The target is the host attachment protein from Rhodobacterales.

Target sequence: MKLKTDTWVVVANGNKYLLLQNFGWPDHLDLRVMKHDEIDVPQTQDLARDRAGREQAKYRPGSSGHKQVDAHEARETAFAKALVAKLNERAQQKRFKDIVIIADPETLGEMRPTYSGQLKELLVGEIPKDLTNLTIPDIEAVVNAA

Starting binder: EEEEELTEEEKKEREKELEELLKEIMKIRKELADSYLKKLKKAKLKSGGGANDYDLDWDMIEPFPELAKKYLSPEDREKDKELQRLYEKLDAQ

Computed backbone of the complex, before any changes:
């Protein structure tokens, strides 16, 4: 995928994102981190460790487990919607001409319903992968290959 | 013959000029990007983090032409525009 200068590349999952901007040219990507953000998410391993002795008793009807999952999903959904709200605002302000959104399929599913018409017009691609743990050169390689 | 000779010499000179201009402009862009990242980190530390970390300093993220208006001389902005025109010509071929 060839990106124009100033193309925004968003790399996100349910609890963090990187906003990258291409300072290079289509043949010479130079993605720079312009902003990053993350939220505090309870670790699943901590919950599993605490519930190891009780899990067999509480494993049956999933009502209390559903409440914990719903609260976790609500925070991730709010995070994804807040990110898209910022992108929608910047699309209206013409802060960028093109955008690529890179996120895991679940996060993309939370983001797409809230895309504005202006954002959709500037969206040149989506990559359904969680790349938030990659280096910038590795992200550039994935974008080049797409 | 004259066309081929001038074309080869012109290609080498144009590539050298383009490469030097690219290095100069990319250096300036790198410095601007680094300045923004320092501002973002400073603002995040000053606010103490928390639930609003993902909203910090969105107003400072602008396309390069807007950054250039604030921080580049008119001469450097024109160099960047000329480089863009040269790349568009090369890409059109």
């Amino acid at each position: 995928m060839k990106l124009k200068t100033d193309t925004w590349v968003v790399v996100a999952n349910g609890n963090k994102y990187l906003l990258l901007q291409n300072f290079g040219w289509p043949d010479h990507l130079d993605l720079r981190v312009m902003k990053h953000d993350e939220i505090d998410v309870p670790q699943t391993q901590d919950l599993a460790r605490d519930r190891a002795g009780r899990e067999q008793a509480k494993y049956r009807p999933g009502s209390s487990g559903h409440k914990q999952v719903d609260a976790h999903e609500a925070r991730e959904t709010a995070f994804a919607k807040a990110l898209v709200a910022k992108l929608n605002e910047r699309a209206q302000q013409k802060r960028f001409k093109d955008i690529v959104i890179i996120a895991d399929p679940e996060t993309l599913g939370e983001m797409r319903p809230t895309y504005s018409g202006q954002l959709k017009e500037l969206l040149v691609g989506e990559i359904p992968k969680d790349l938030t743990n990659l280096t910038i050169p590795d992200i550039e390689a994935v974008v080049n290959a797409a | 013959e004259e066309e081929e000779e001038l074309t080869e010499e012109e290609k080498k000179e144009r590539e050298k000029e383009l490469e030097e201009l690219l290095k100069e402009i990319m250096k300036i862009r790198k410095e601007l990007a680094d300045s923004y990242l320092k501002k973002l980190k400073k603002a995040k530390l000053k606010s103490g983090g928390g639930a609003n970390d993902y909203d910090l300093d969105w107003d400072m993220i602008e396309p390069f032409p807007e950054l250039a208006k604030k921080y580049l001389s008119p001469e450097d902005r024109e160099k960047d525009k000329e480089l863009q025109r040269l790349y568009e010509k090369l890409d059109a071929q």

All structures here are computed, and whether a swap helps or hurts binding is a prediction that no experiment has checked.

## Round 1: p.Glu31Lys

Glu31, in the binder's first helix, makes no lasting contact with the target. With lysine there, predicted affinity increases greatly, and this variant becomes the parent sequence.

Lys31 does not engage the target either, but binder Leu22 gains contact with target His28, and binder Ile25 with target Trp25. The benefit is presumably indirect, perhaps through charge balance or the seating of the helix.

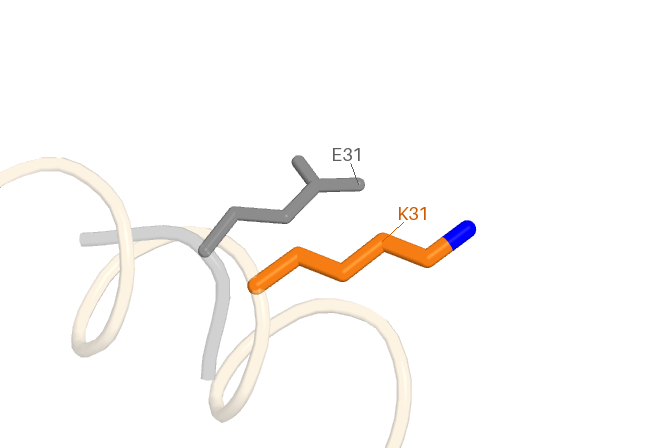
The p.Glu31Lys site, old side chain gray and new one orange, with no target residue (blue in other close-ups) near enough to draw. Only one of the repeated predictions is pictured each time, with dashes for its possible hydrogen bonds; the description keeps to bonds found in a majority of the models.

## Round 2: p.Asp57Gln

Asp57, in the binder's second helix, has no consistent partner on the target. The glutamine variant ranks far lower than the parent sequence and is dropped.

It cannot be docked with confidence, so its contacts offer no explanation. One possibility is that the negative charge matters near target Lys35, even without a salt bridge.

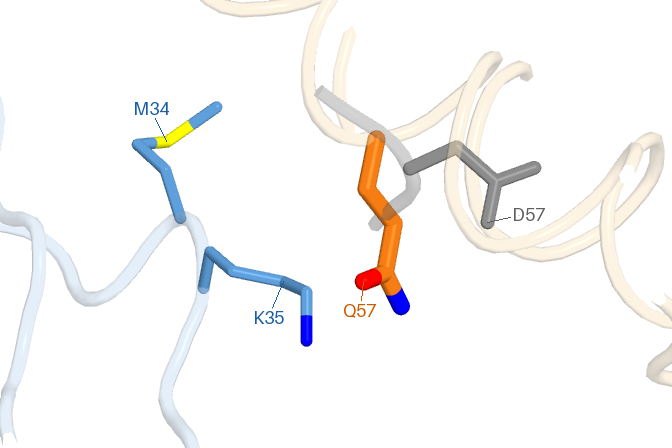
The p.Asp57Gln swap with target Met34 and Lys35.

## Round 3: p.Ile25Met

Binder Ile25, in the first helix, rests against target Trp25. Predicted affinity increases with methionine, which joins Lys31 in the parent sequence.

Met25 only grazes the tryptophan, while binder Tyr87 gains contact with target Asp27. A flexible, unbranched side chain may let the surrounding helices settle better, but its own contacts do not account for the gain.

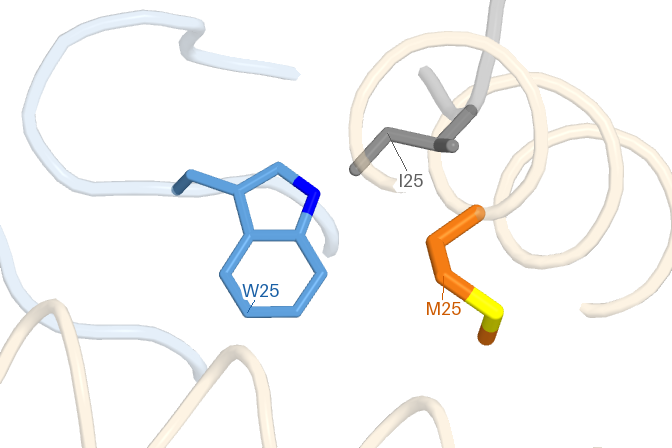
The p.Ile25Met swap beside target Trp25.

## Round 4: p.Ala33Gly

Further along that helix, binder Ala33 nestles against target Phe23 and Arg32. Glycine ranks lower, so alanine stays.

Gly33 hardly reaches either residue, and binder Lys30 now lies near the similarly charged target Arg32. Removing the methyl group probably costs both a snug contact and some helix stability.

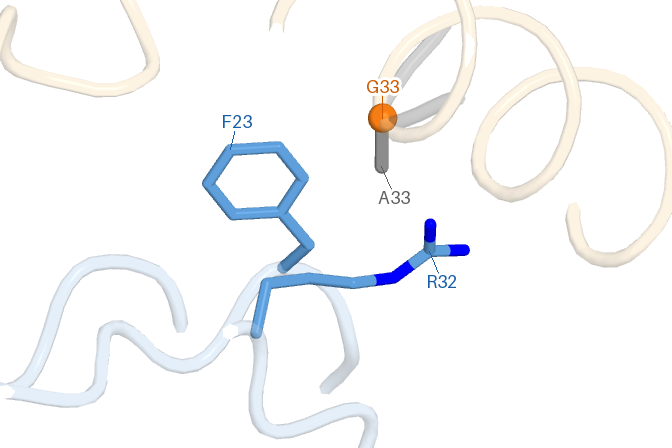
The p.Ala33Gly swap with target Phe23 and Arg32.

## Round 5: p.Leu67Trp

Leu67, in the binder's third helix, leans on target Phe23. Predicted affinity decreases sharply with tryptophan, and the swap is discarded.

The model finds no reliable binding arrangement. A large, rigid indole may not fit the space that leucine fills beside the phenylalanine.

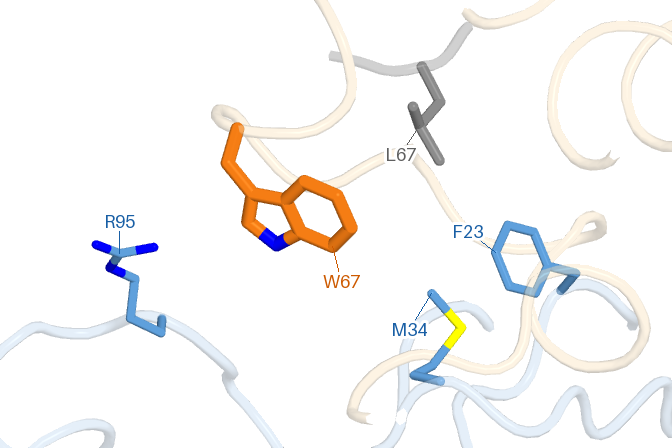
The p.Leu67Trp variant overlaid on the parent pose, with target Phe23, Met34 and Arg95.

## Round 6: p.Tyr87Phe

Tyr87, in the binder's fourth helix, lies against target Trp25, Pro26 and Asp27, and hydrogen-bonds to Asp27. The phenylalanine version ranks far lower and is set aside.

Phe87 loses its hold on this loop. Binder Leu83 also leaves target Trp25 and binder Trp58 leaves target Trp8, although a few contacts form elsewhere. Since only a hydroxyl is removed, its hydrogen bond likely holds the ring in place.

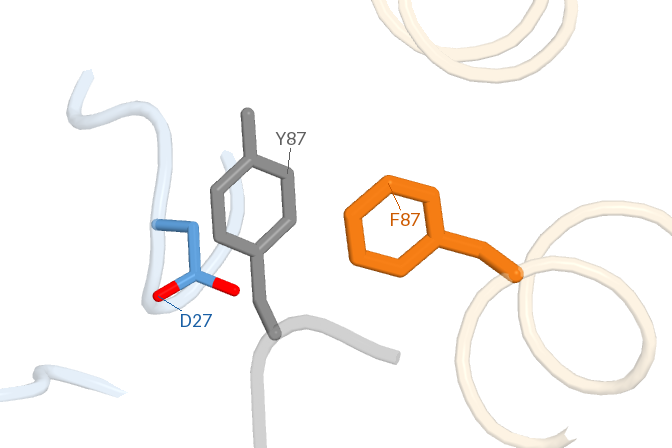
The p.Tyr87Phe swap near target Asp27, with the parent overlaid on the new pose.

## Round 7: p.Asp57Trp

Binder Asp57, still without a regular target contact, is now exchanged for tryptophan. The result is a large decrease in predicted affinity, and the parent sequence is unchanged.

As with glutamine, no trustworthy complex emerges. Both swaps remove the charge, and this one may also crowd the target strand around Met34 and Lys35.

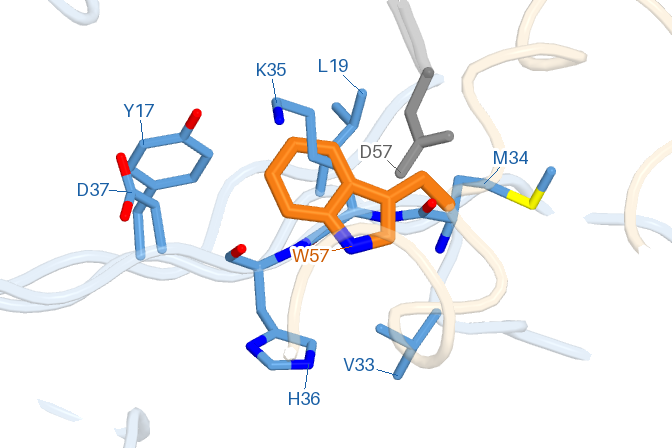
The p.Asp57Trp variant overlaid on the parent pose, with target Tyr17, Leu19 and Val33 through Asp37.

## Round 8: p.Asp57Tyr

Tyrosine takes the place of the same unpartnered binder aspartate. It ranks far below the parent sequence, which keeps Asp57.

The placement on the target is again uncertain. A polar hydroxyl on an aromatic ring is apparently no substitute for a compact carboxylate.

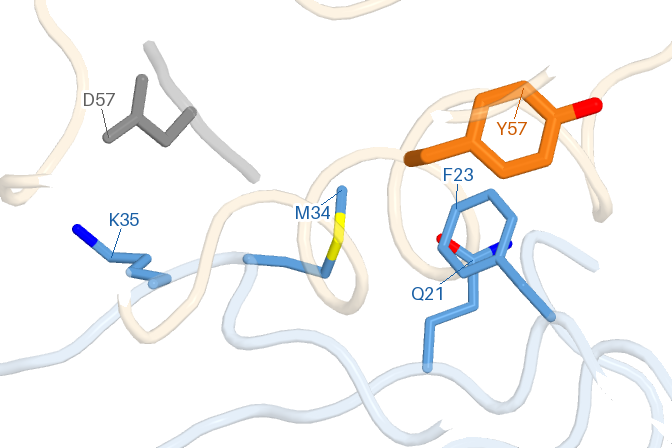
The p.Asp57Tyr variant overlaid on the parent pose, with target Gln21, Phe23, Met34 and Lys35.

## Round 9: p.Trp58Tyr

Trp58, in the binder's second helix, sits between the target's strands (Trp8, Tyr17, Leu19, Lys35) and a target helix (Leu83, Lys86, Leu87, Arg90). With tyrosine, predicted affinity decreases steeply, so tryptophan is retained.

The variant has no dependable docked structure. The pocket is lined by rings, leucines and the aliphatic stems of basic residues, and a smaller ring with a polar tip probably fills it poorly.

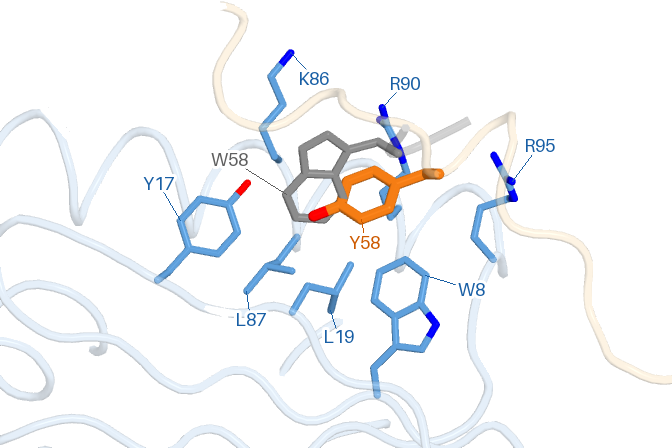
The p.Trp58Tyr swap among target Trp8, Tyr17, Leu19, Lys86, Leu87, Arg90 and Arg95.

## Round 10: p.Asp57Ser

This swap puts a small polar residue at binder position 57, where aspartate has no persistent contact. Serine ranks lower, though less severely than the earlier replacements, and is not adopted.

Ser57 brushes target Met34 and Lys35, and binder Met25 and Met26 gain contact with target Trp25. Every replacement tried here removes the charge, and the larger ones fare worst, suggesting that both charge and size matter.

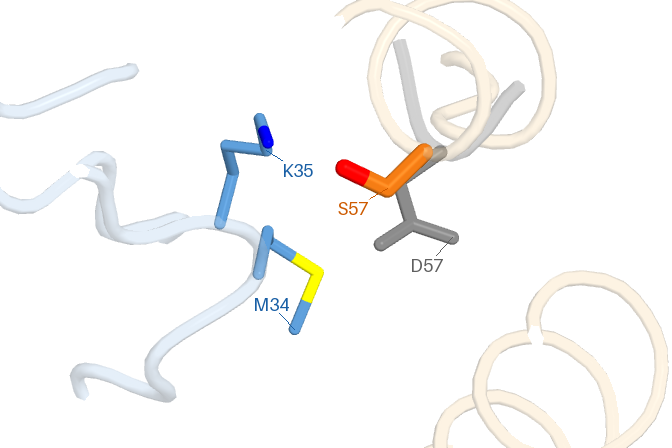
The p.Asp57Ser swap with target Met34 and Lys35.

## Round 11: p.Arg29Glu

From the first helix, binder Arg29 lies against target Thr5 and Trp25, and hydrogen-bonds to Thr5 and the backbone of Phe23 and Gly24. Reversing its charge brings a large decrease in predicted affinity, and arginine stays.

No convincing binding mode remains. Arginine can donate hydrogen bonds to backbone carbonyls, whereas glutamate is shorter and normally only accepts them, so this network is probably lost.

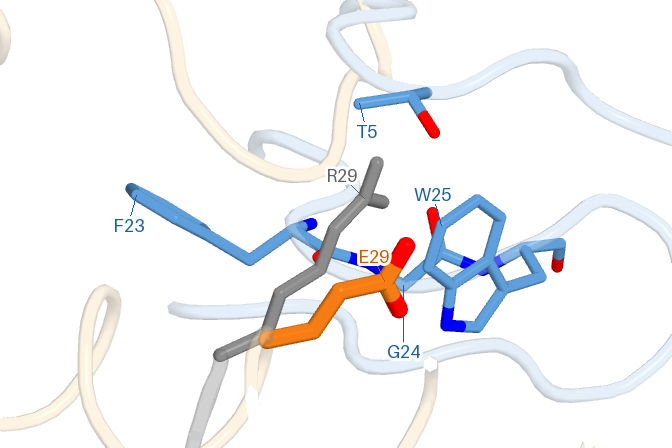
The p.Arg29Glu variant overlaid on the parent pose, with target Thr5, Phe23, Gly24 and Trp25.

## Round 12: p.Asp91Phe

Asp91, near the end of the binder's fourth helix, just skims target Lys4. Phenylalanine ranks much lower and is not carried forward.

Phe91 makes only a glancing contact with target Asp27. Binder Met25 and Pro63 gain contacts, but Arg29 no longer rests on target Thr5, nor Leu67 on target Phe23. The ring seems to disturb the fit while finding little nonpolar surface at this charged edge.

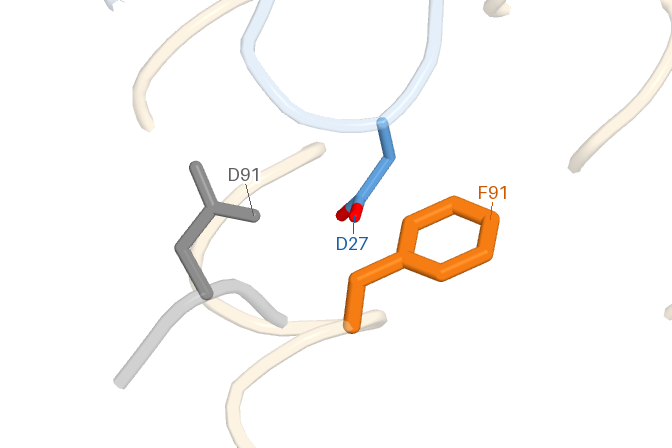
The p.Asp91Phe swap near target Asp27, with the parent overlaid on the new pose.

## Round 13: p.Tyr54Asp

Tyr54, in the binder's second helix, sits against target His36. The aspartate variant ranks higher and becomes the parent sequence, keeping Lys31 and Met25.

Asp54 forms salt bridges with target Lys35 and Lys86, which probably outweigh the lost ring contact and the nearby negative charge of target Asp37. Binder Lys44 also gains a hydrogen bond to the backbone of target Met34, and binder Met25 and Met26 settle against target Trp25.

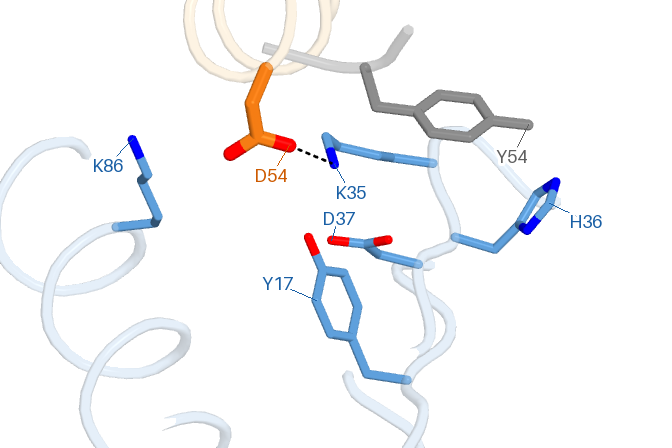
The p.Tyr54Asp swap with target Tyr17, Lys35, His36, Asp37 and Lys86.

## Round 14: p.Pro63Lys

Pro63, in the loop before the binder's third helix, lightly touches target Asp6, Gln21 and Arg95. Predicted affinity decreases greatly with lysine, and proline is kept.

The modelled complex is too uncertain to interpret. Proline may shape the loop so that its neighbours, Glu62 and Phe64, can make backbone hydrogen bonds with the target. Lysine would also bring positive charge near target Arg95.

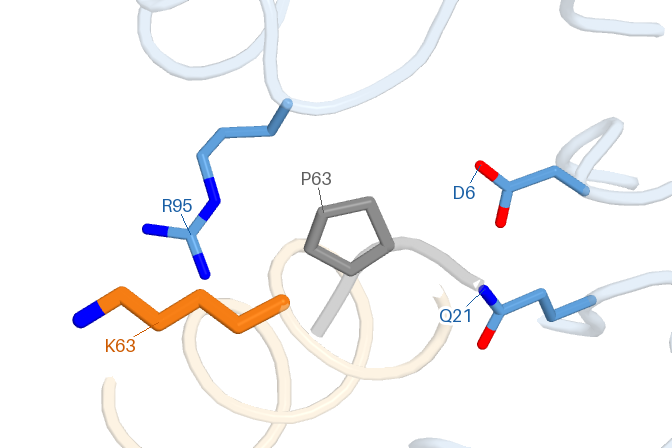
The p.Pro63Lys variant overlaid on the parent pose, with target Asp6, Gln21 and Arg95.

## Round 15: p.Pro65Tyr

Pro65, at the start of the binder's third helix, has only a faint contact with target Asp6. Tyrosine ranks far lower, leaving the parent sequence as it is.

This variant also lacks a credible docked position. Proline suits the first turn of a helix, so its value may lie in setting the backbone shape.

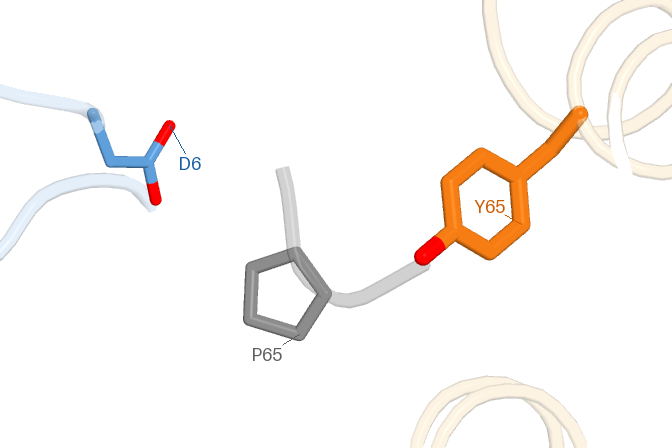
The p.Pro65Tyr variant overlaid on the parent pose, with target Asp6.

## Round 16: p.Gly50Thr

Gly50 lies in the loop between the binder's first two helices and has no stable contact with the target. Threonine causes a large decrease in predicted affinity and is rejected.

Thr50 also stays clear of the target, yet binder Arg29 loses its hydrogen bonds to the backbone of target Phe23 and Gly24, and binder Leu32 comes away from Phe23. A branched residue may strain a turn that suits glycine, shifting the first helix.

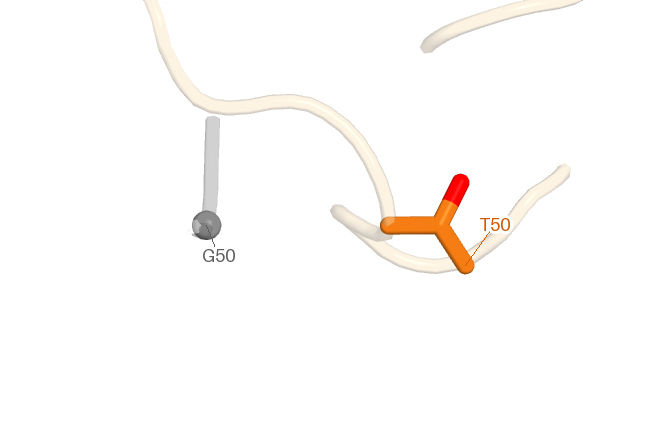
The p.Gly50Thr site, with the parent overlaid on the new pose and no target residue near enough to draw.

## Round 17: p.Leu22Val

Binder Leu22, in the first helix, contacts target Trp25 and His28. Valine ranks lower, so leucine remains.

Val22 keeps His28 but loses Trp25. The shorter side chain probably cannot span both rings, and valine is also less comfortable in a helix.

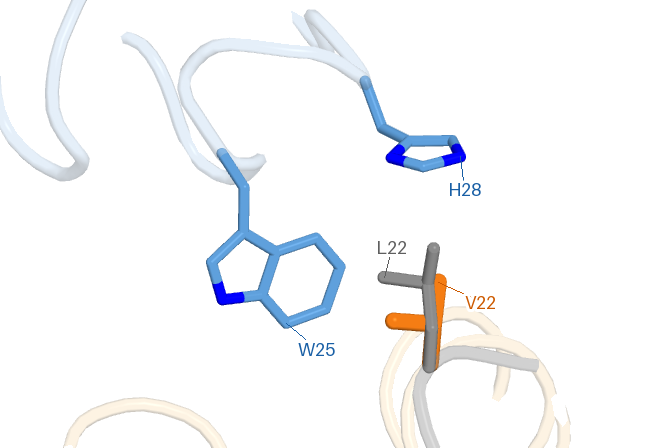
The p.Leu22Val swap with target Trp25 and His28.

## What the predictions favor

The best design overall carries p.Ile25Met, p.Glu31Lys and p.Tyr54Asp. It ranks far higher than the starting binder, and its interface is modelled with confidence.

Final binder: EEEEELTEEEKKEREKELEELLKEMMKIRKKLADSYLKKLKKAKLKSGGGANDDDLDWDMIEPFPELAKKYLSPEDREKDKELQRLYEKLDAQ

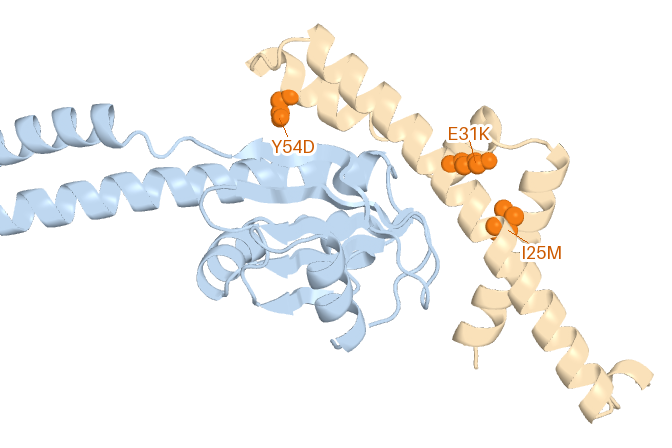
The final complex, target pale blue and binder pale orange, with side chains that differ from the start as orange spheres.

At the pocket between the target's strands and helix, the predictions favor tryptophan at binder position 58, with acidic residues around it. In the final model, binder Asp54 pairs with target Lys35 and Lys86, Asp55 with Lys86 and Arg90, and Asp59 with Arg90. Binder Asp57, now against target Lys35, outranks every replacement tried.

The target loop from Phe23 to His28 favors well-fitted nonpolar side chains: binder Leu22, Met25 and Met26 around Trp25, and Ala33 and Leu67 against Phe23. It also favors hydrogen-bond donors, namely binder Arg29 for its backbone and Tyr87 for Asp27.

Away from the main contacts, the predictions prefer lysine to glutamate at binder position 31, and favor keeping Gly50, Pro63 and Pro65, probably for backbone shape. They argue against bulky aromatics at binder positions 57, 65, 67 and 91, smaller side chains at 22, 33 and 58, and losing the donors at 29 and 87.